# Fitting a nanobody to a helix and strand of YbeD

A phenylalanine is the only aromatic residue in this mostly polar site, which runs from a helix through a loop into a strand. The target is the proposed lipoate regulatory protein YbeD from a Candidatus Manganitrophaceae bacterium.

Target sequence: MNLDDTDQRVLFTYPCEWTYKVIGYQESAIRQAISELVTEKSFEVSFSNKSSTKKYVSLSLDLVLENEEEREAIYMALKQHPAIKMVL

Starting nanobody sequence: QVQLQESGGGLVQPGGSLRLSCSASGSTDGIFTMGWYRQALGKQRELVANINSNGYTTYIDSVKGRFTISRDNAKNMVYLQMNSLKPEDTAVYFCNALAPSPDNPYRYDPYWGQGTQVTVSS

The two are predicted to dock like this:
Amino acid sequence: MNLDDTDQRVLFTYPCEWTYKVIGYQESAIRQAISELVTEKSFEVSFSNKSSTKKYVSLSLDLVLENEEEREAIYMALKQHPAIKMVL
Amino acid sequence: QVQLQESGGGLVQPGGSLRLSCSASGSTDGIFTMGWYRQALGKQRELVANINSNGYTTYIDSVKGRFTISRDNAKNMVYLQMNSLKPEDTAVYFCNALAPSPDNPYRYDPYWGQGTQVTVSS
Repeated sequence: MNLDDTDQRVLFTYPCEWTYKVIGYQESAIRQAISELVTEKSFEVSFSNKSSTKKYVSLSLDLVLENEEEREAIYMALKQHPAIKMVL
Repeated sequence: QVQLQESGGGLVQPGGSLRLSCSASGSTDGIFTMGWYRQALGKQRELVANINSNGYTTYIDSVKGRFTISRDNAKNMVYLQMNSLKPEDTAVYFCNALAPSPDNPYRYDPYWGQGTQVTVSS
């Protein structure tokens, strides 16, 4: 049986620490994209992973989010950026 | 810990040119990106151009082809060459840098200059 929780949103208490995993082909391009999109608050960016094939680079973006609207806005902006292949 | 100083603003006729400069001083090791933002009277501050330490640049659509950002990493300087200026470019221009936090070198904080006025007479 497939239990689908899509009608029950996970509620987070804000402000909260949040990590996005940001994946693309070039680390420098991903870092530039983050700097364009996260302009008014402090954040950490760290190299998260190289695959054994080294086709993709994964960076972790850590920041404090003030509310769900901000979390969703940053997610969508990252997801839509040309340098970024995937956001987790 | 990072101090930014803009210069080069002023009054110019439509179609004219200005070159803005921004120097970074203080704890400048590890500056991630530098850029220019602007705020017109009654409007929110907006990105104009951004450049990272590898020279990768981004521009908003309204300035593409007219403005050029450049960076001298050895001097911690960023420049904005503004050509074909329009009345709509009138704003206070702010230099911005993303630099390591004094308390956590893995954390980046935004730093801002005081701004320089650009006025394109109409």

All structures and binding outcomes here are computed, not measured. Numbering runs sequentially along each chain, not by an antibody scheme. Each trial changes the binder and is compared with the baseline, the best design so far.

## 1. D109E

D109, in CDR3, hydrogen-bonds to the target's S42. What would you anticipate for binding from D109E?

A predicted decline, with no reliable placement on the target. The charge is unchanged, so glutamate's extra length may be the difficulty.

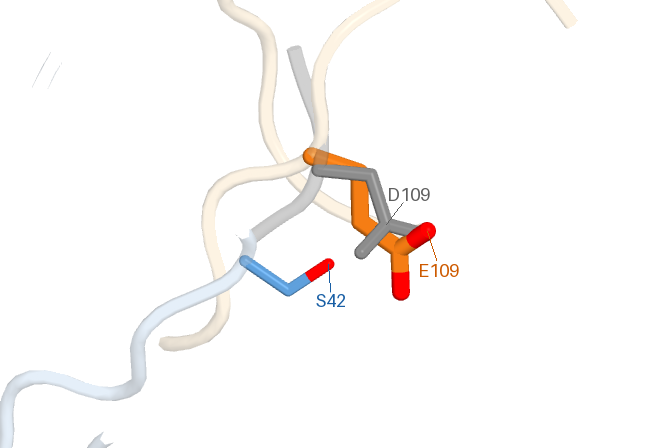
D109E beside target S42, with the old side chain gray, the new one orange and target residues blue. Only one of the repeated predictions is pictured each time, with dashes for its possible hydrogen bonds; the text goes by what most predictions agree on, which may be fewer bonds.

## 2. P110E

CDR3's P110 rests against target K41. Is P110E worth pursuing?

No, predicted binding is worse and the pose is uncertain. Glutamate could pair with lysine, but it gives up proline's rigidity and adds negative charge near target E40.

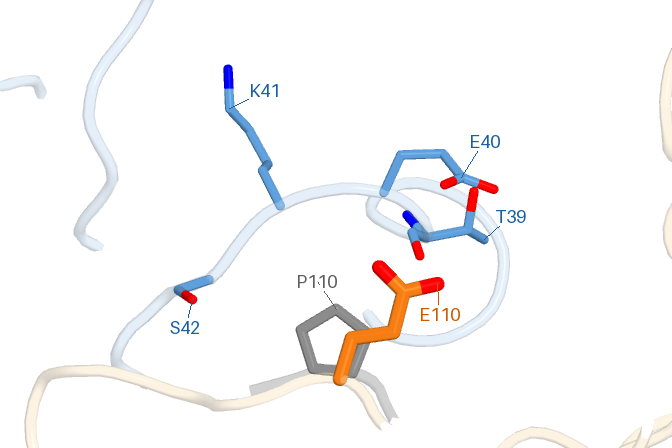
P110E near target T39 through S42, overlaid on the baseline pose.

## 3. R107V

R107, also in CDR3, lies against target S42 and E44. Does R107V weaken or strengthen binding?

It weakens predicted binding, leaving no dependable pose. Valine probably lacks the reach and polarity that suit this stretch.

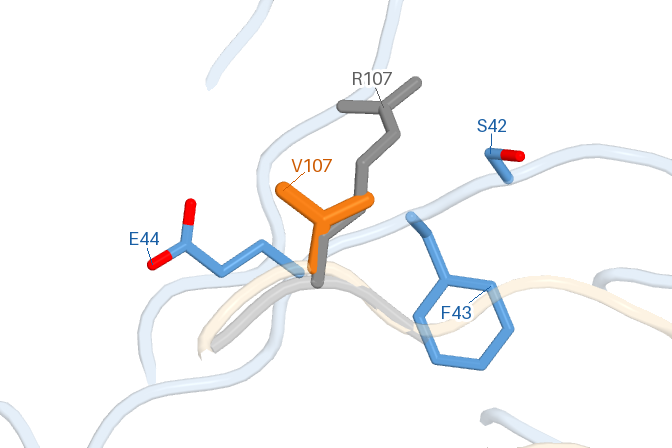
R107V beside target S42, F43 and E44.

## 4. N104Y

CDR3's N104 hydrogen-bonds to target E44. Does N104Y make a weaker binder?

Yes, in the prediction, and the complex is unresolved. A bulky ring may be unable to reproduce the small amide's bond.

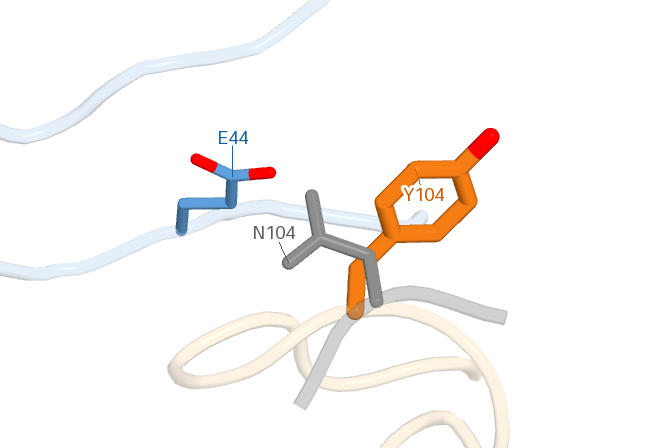
N104Y beside target E44.

## 5. P110D

What would you expect from P110D, which puts a short acid in place of the proline touching target K41?

A computed decline, with no trustworthy pose. Both acids fare poorly, suggesting that proline's shape matters more than a possible charge pair.

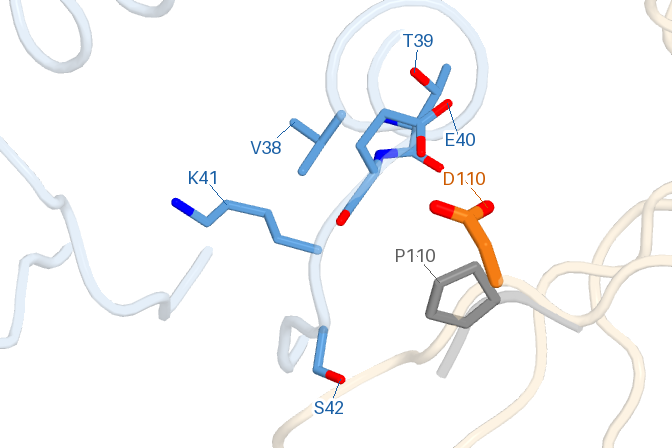
P110D near target V38 through S42, overlaid on the baseline pose.

## 6. P100I

P100 sits in CDR3 without any consistent target contact. Is P100I worth pursuing?

Yes, predicted binding is far better, and this becomes the baseline. I100 makes no consistent contact either, but the binder's Y106 now meets target V45 and S46, and its Y108 hydrogen-bonds to target R31. Removing this proline may let the loop settle along the strand.

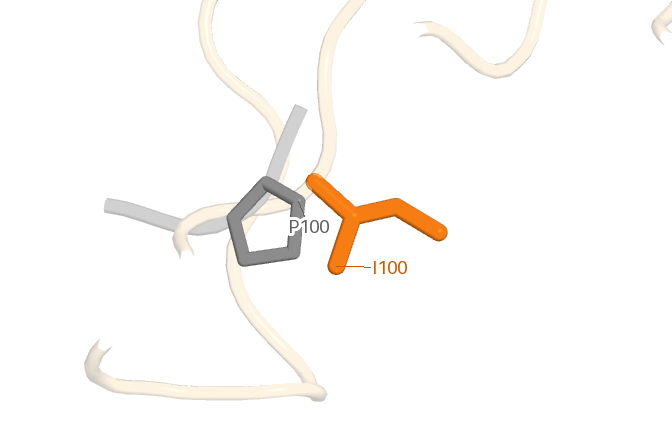
P100I, with no target residue close enough to draw.

## 7. Y56F/N104D/Y108K

CDR2's Y56 touches target Q32, and N104 bonds to target E44. Y108 bonds to target R31, contacts F43 and V45, and pairs backbones with F43. Does Y56F/N104D/Y108K weaken or strengthen binding?

It greatly weakens predicted binding, and no credible pose emerges. Aspartate near E44 and lysine near R31 could both meet repulsion, and an aromatic contact is sacrificed, but the effects cannot be separated.

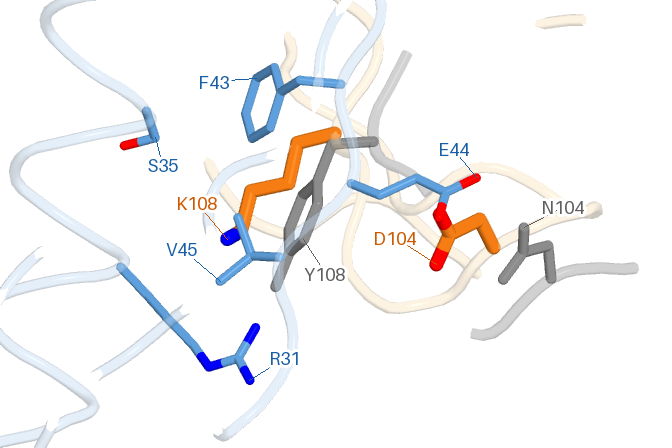
Y108K and N104D near target R31, F43 and E44, overlaid on the baseline pose.

## 8. F32S/T33N/P110L

In CDR1, F32 leans on target R31 and S35, while T33 grazes Q32 and S35. P110 contacts target T39 and K41. Does F32S/T33N/P110L make a weaker binder?

Yes, far weaker by prediction, with its placement in doubt. Losing P110 fits the earlier declines, though the CDR1 replacements may contribute.

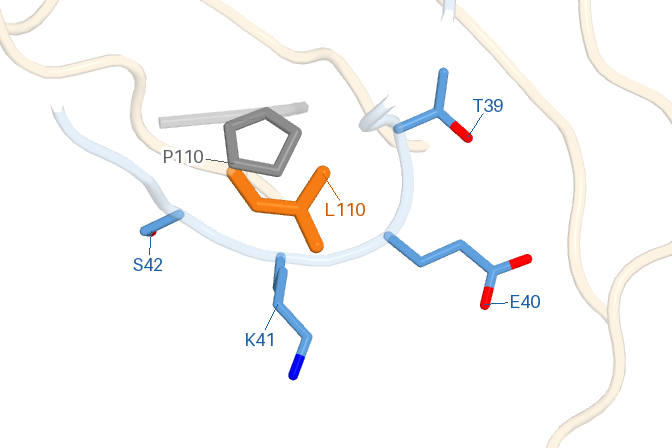
P110L beside target T39 through S42.

## 9. L98I

CDR3's L98 nestles against target S35 and F43. What would you anticipate from L98I?

A large predicted improvement, giving a new baseline. Isoleucine keeps the same partners, while the binder's R107 stops touching target E44. These contacts do not explain the gain; branching nearer the backbone might improve the fit or steady the loop.

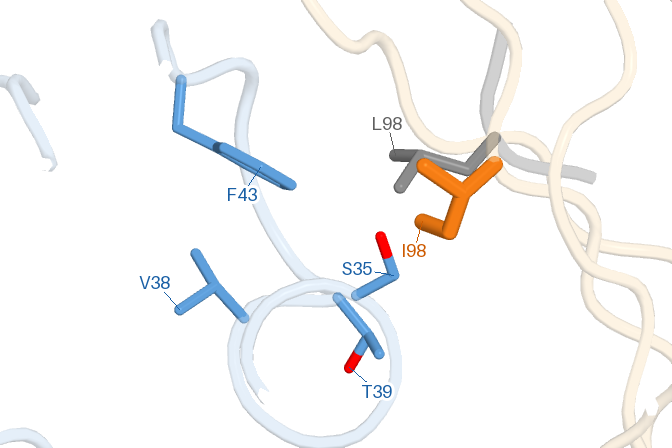
L98I among target S35, V38, T39 and F43.

## 10. T33Y

T33 now sits against target Q32. Is T33Y worth pursuing?

No, computed binding is far worse. Tyrosine reaches target Q32, S35 and E36, but the binder's Y56 loses its packing with Q32, and its T58 loses E36, hydrogen bond included. The ring seems to crowd CDR2 off the helix.

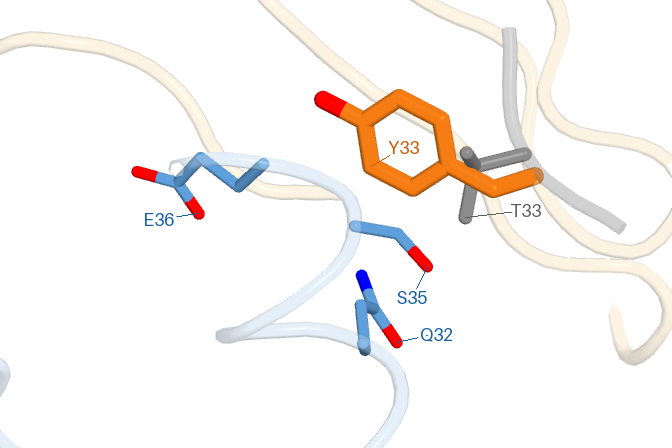
T33Y against target Q32, S35 and E36.

## 11. N104Y

N104 still bonds to target E44. On the present baseline, does N104Y weaken or strengthen binding?

It sharply weakens predicted binding. Y104 finds no lasting contact, which suggests that the asparagine's hydrogen bond is valuable.

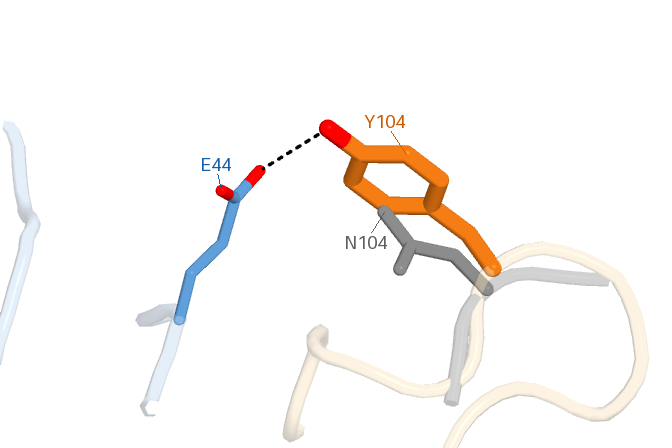
N104Y next to target E44.

## 12. I51V/N96V/Y106P

CDR2's I51 only brushes target Q32, as CDR3's N96 does T39. Y106 pairs backbones with target V45 and lies against V45 and S46. Does I51V/N96V/Y106P make a weaker binder?

Yes, much weaker in the model, with no convincing pose. Proline lacks a backbone NH and could disrupt the strand pairing, although this trial does not isolate it.

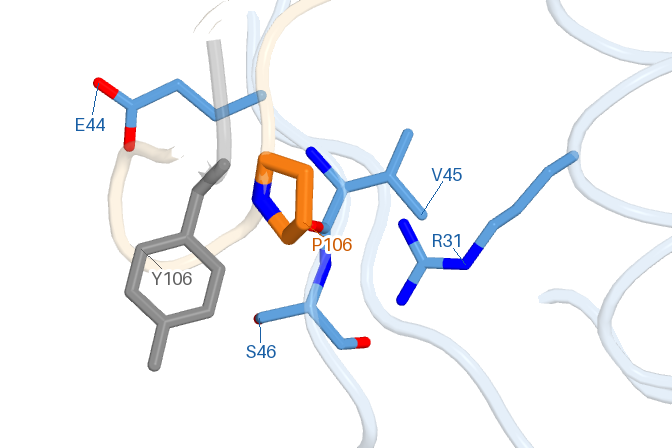
Y106P near target E44, V45 and S46, overlaid on the baseline pose.

## 13. Y106F

What would you expect from Y106F, which removes only the hydroxyl from the residue lying along target V45 and S46?

A large predicted decline. The backbone bond and S46 contact survive, but packing against V45 goes. The hydroxyl may help position the ring, though the contacts hardly explain so large a drop.

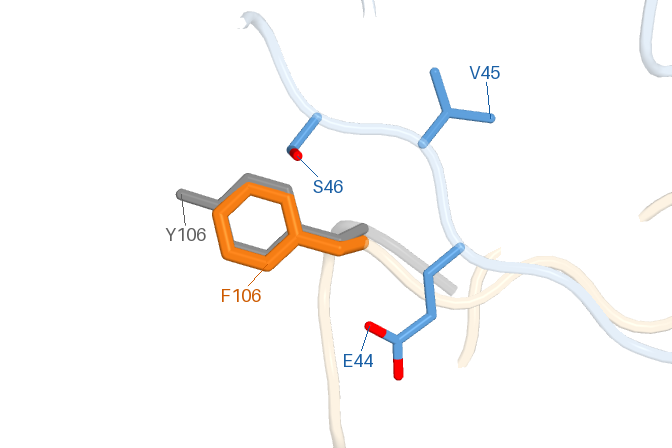
Y106F beside target E44, V45 and S46.

## 14. F32Y

F32 covers target R31, Q32 and S35. Is F32Y worth pursuing?

Not for binding, which is predicted to be about the same, so the baseline stands. Tyrosine keeps those contacts and adds a hydrogen bond to Q32's backbone, perhaps merely trading away a bond to water.

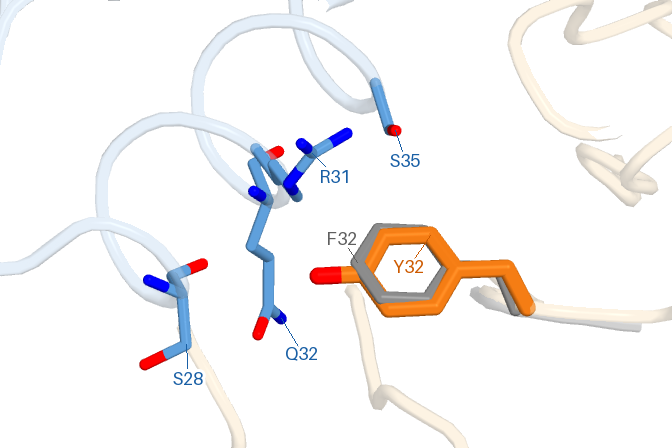
F32Y near target S28, R31, Q32 and S35.

## 15. F32N/N50S/I51V

F32 lies on the target helix, CDR2's N50 touches target E36, and I51 skims target Q32. Does F32N/N50S/I51V weaken or strengthen binding?

It strengthens predicted binding, and all three replacements join the baseline. S50 hydrogen-bonds to target Q32 and E36, V51 stays marginal, and N32 has no regular contact. The binder's T33 gains contact with target S35, while its Y56 loses packing with Q32. Serine's new bonds are a plausible cause, but the credit belongs to the set.

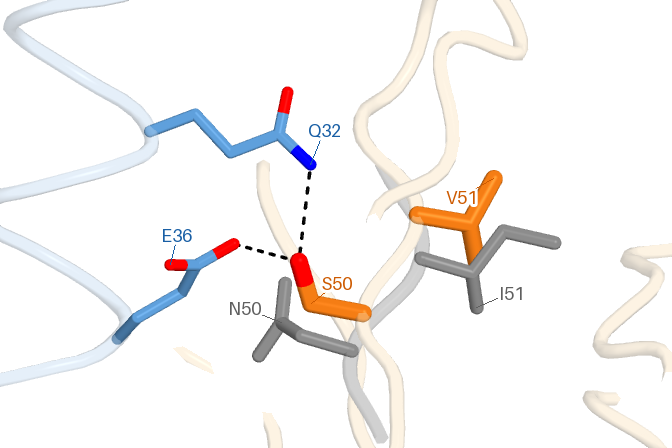
N50S and I51V beside target Q32 and E36.

## 16. N52H/Y56T/I98V

CDR2's N52 touches and hydrogen-bonds to target Q32, which Y56 also engages through a backbone bond. I98 contacts target S35 and F43. Does N52H/Y56T/I98V make a weaker binder?

Yes, the model says so. H52 touches Q32 without bonding, T56 hardly reaches it, V98 loses F43, and the binder's T33 loses S35. Any of these losses could contribute.

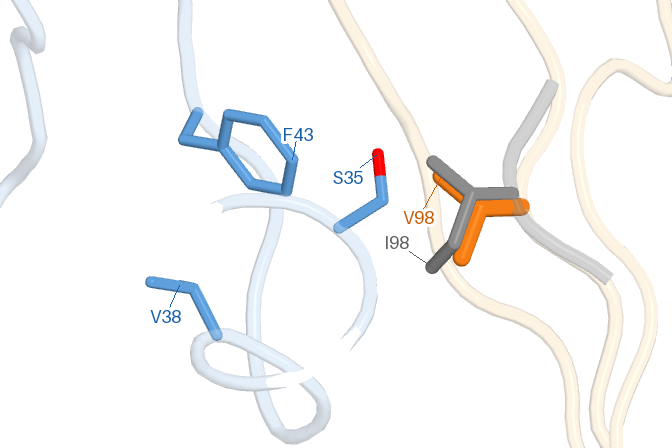
I98V near target S35, V38 and F43.

## 17. Y56R/T58I/R107K

Y56 has its backbone bond with target Q32, CDR2's T58 bonds to target E36, and R107 bonds to target S42. What would you anticipate from Y56R/T58I/R107K?

A steep predicted decline, with no reliable pose. Isoleucine cannot supply threonine's hydroxyl bond, and lysine may not match arginine's geometry, but no single replacement can be blamed.

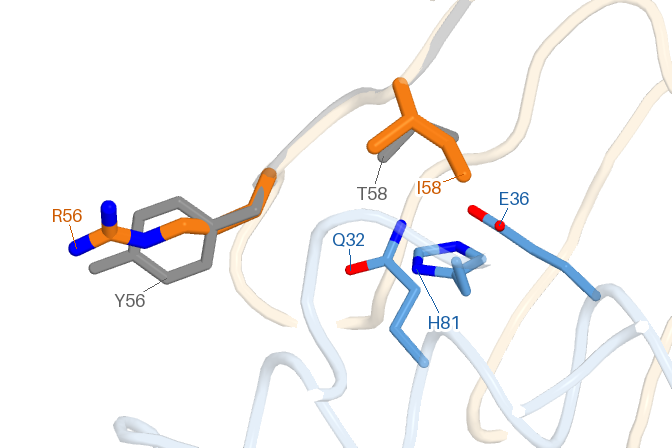
T58I and Y56R near target Q32, E36 and H81, overlaid on the baseline pose.

## The resulting design

The best design comes from trial 15 and carries F32N/N50S/I51V/L98I/P100I. It is predicted to bind far better than the start, with a confidently modelled interface.

Final sequence: QVQLQESGGGLVQPGGSLRLSCSASGSTDGINTMGWYRQALGKQRELVASVNSNGYTTYIDSVKGRFTISRDNAKNMVYLQMNSLKPEDTAVYFCNAIAISPDNPYRYDPYWGQGTQVTVSS

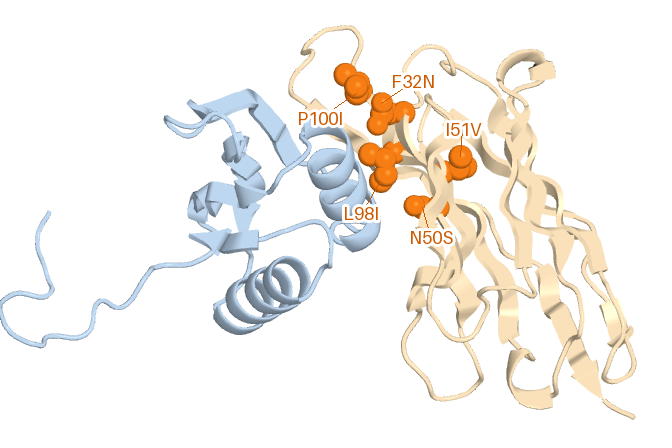
The final complex, with the target pale blue, the binder pale orange and side chains that differ from the start as orange spheres.

## What does this target want?

Along the target strand, the predictions favor a CDR3 that pairs backbones with F43 and V45, using tyrosines at binder positions 108 and 106. Polar binder residues line this stretch: N104 bonds to target E44, and R107 and D109 to S42. Isoleucine is preferred at binder position 98, against target S35 and F43, and at 100, where it seems to act through loop shape.

On the helix, target Q32 and E36 appear to suit compact hydrogen-bonding side chains, here the binder's S50, N52 and T58. An aromatic at binder position 32 is dispensable, at least alongside S50 and V51. At the target loop, the binder's P110 meets T39 and K41. Its framework adds an R45 salt bridge to E40 and contacts from Y37 and W112 to T39, though no trial tests these.

The predictions argue against tyrosine at binder positions 33 and 104, acids at 110, valine at 107, and even the conservative D109E and Y106F. Extra contacts alone do not ensure better predicted binding, especially when they displace existing ones.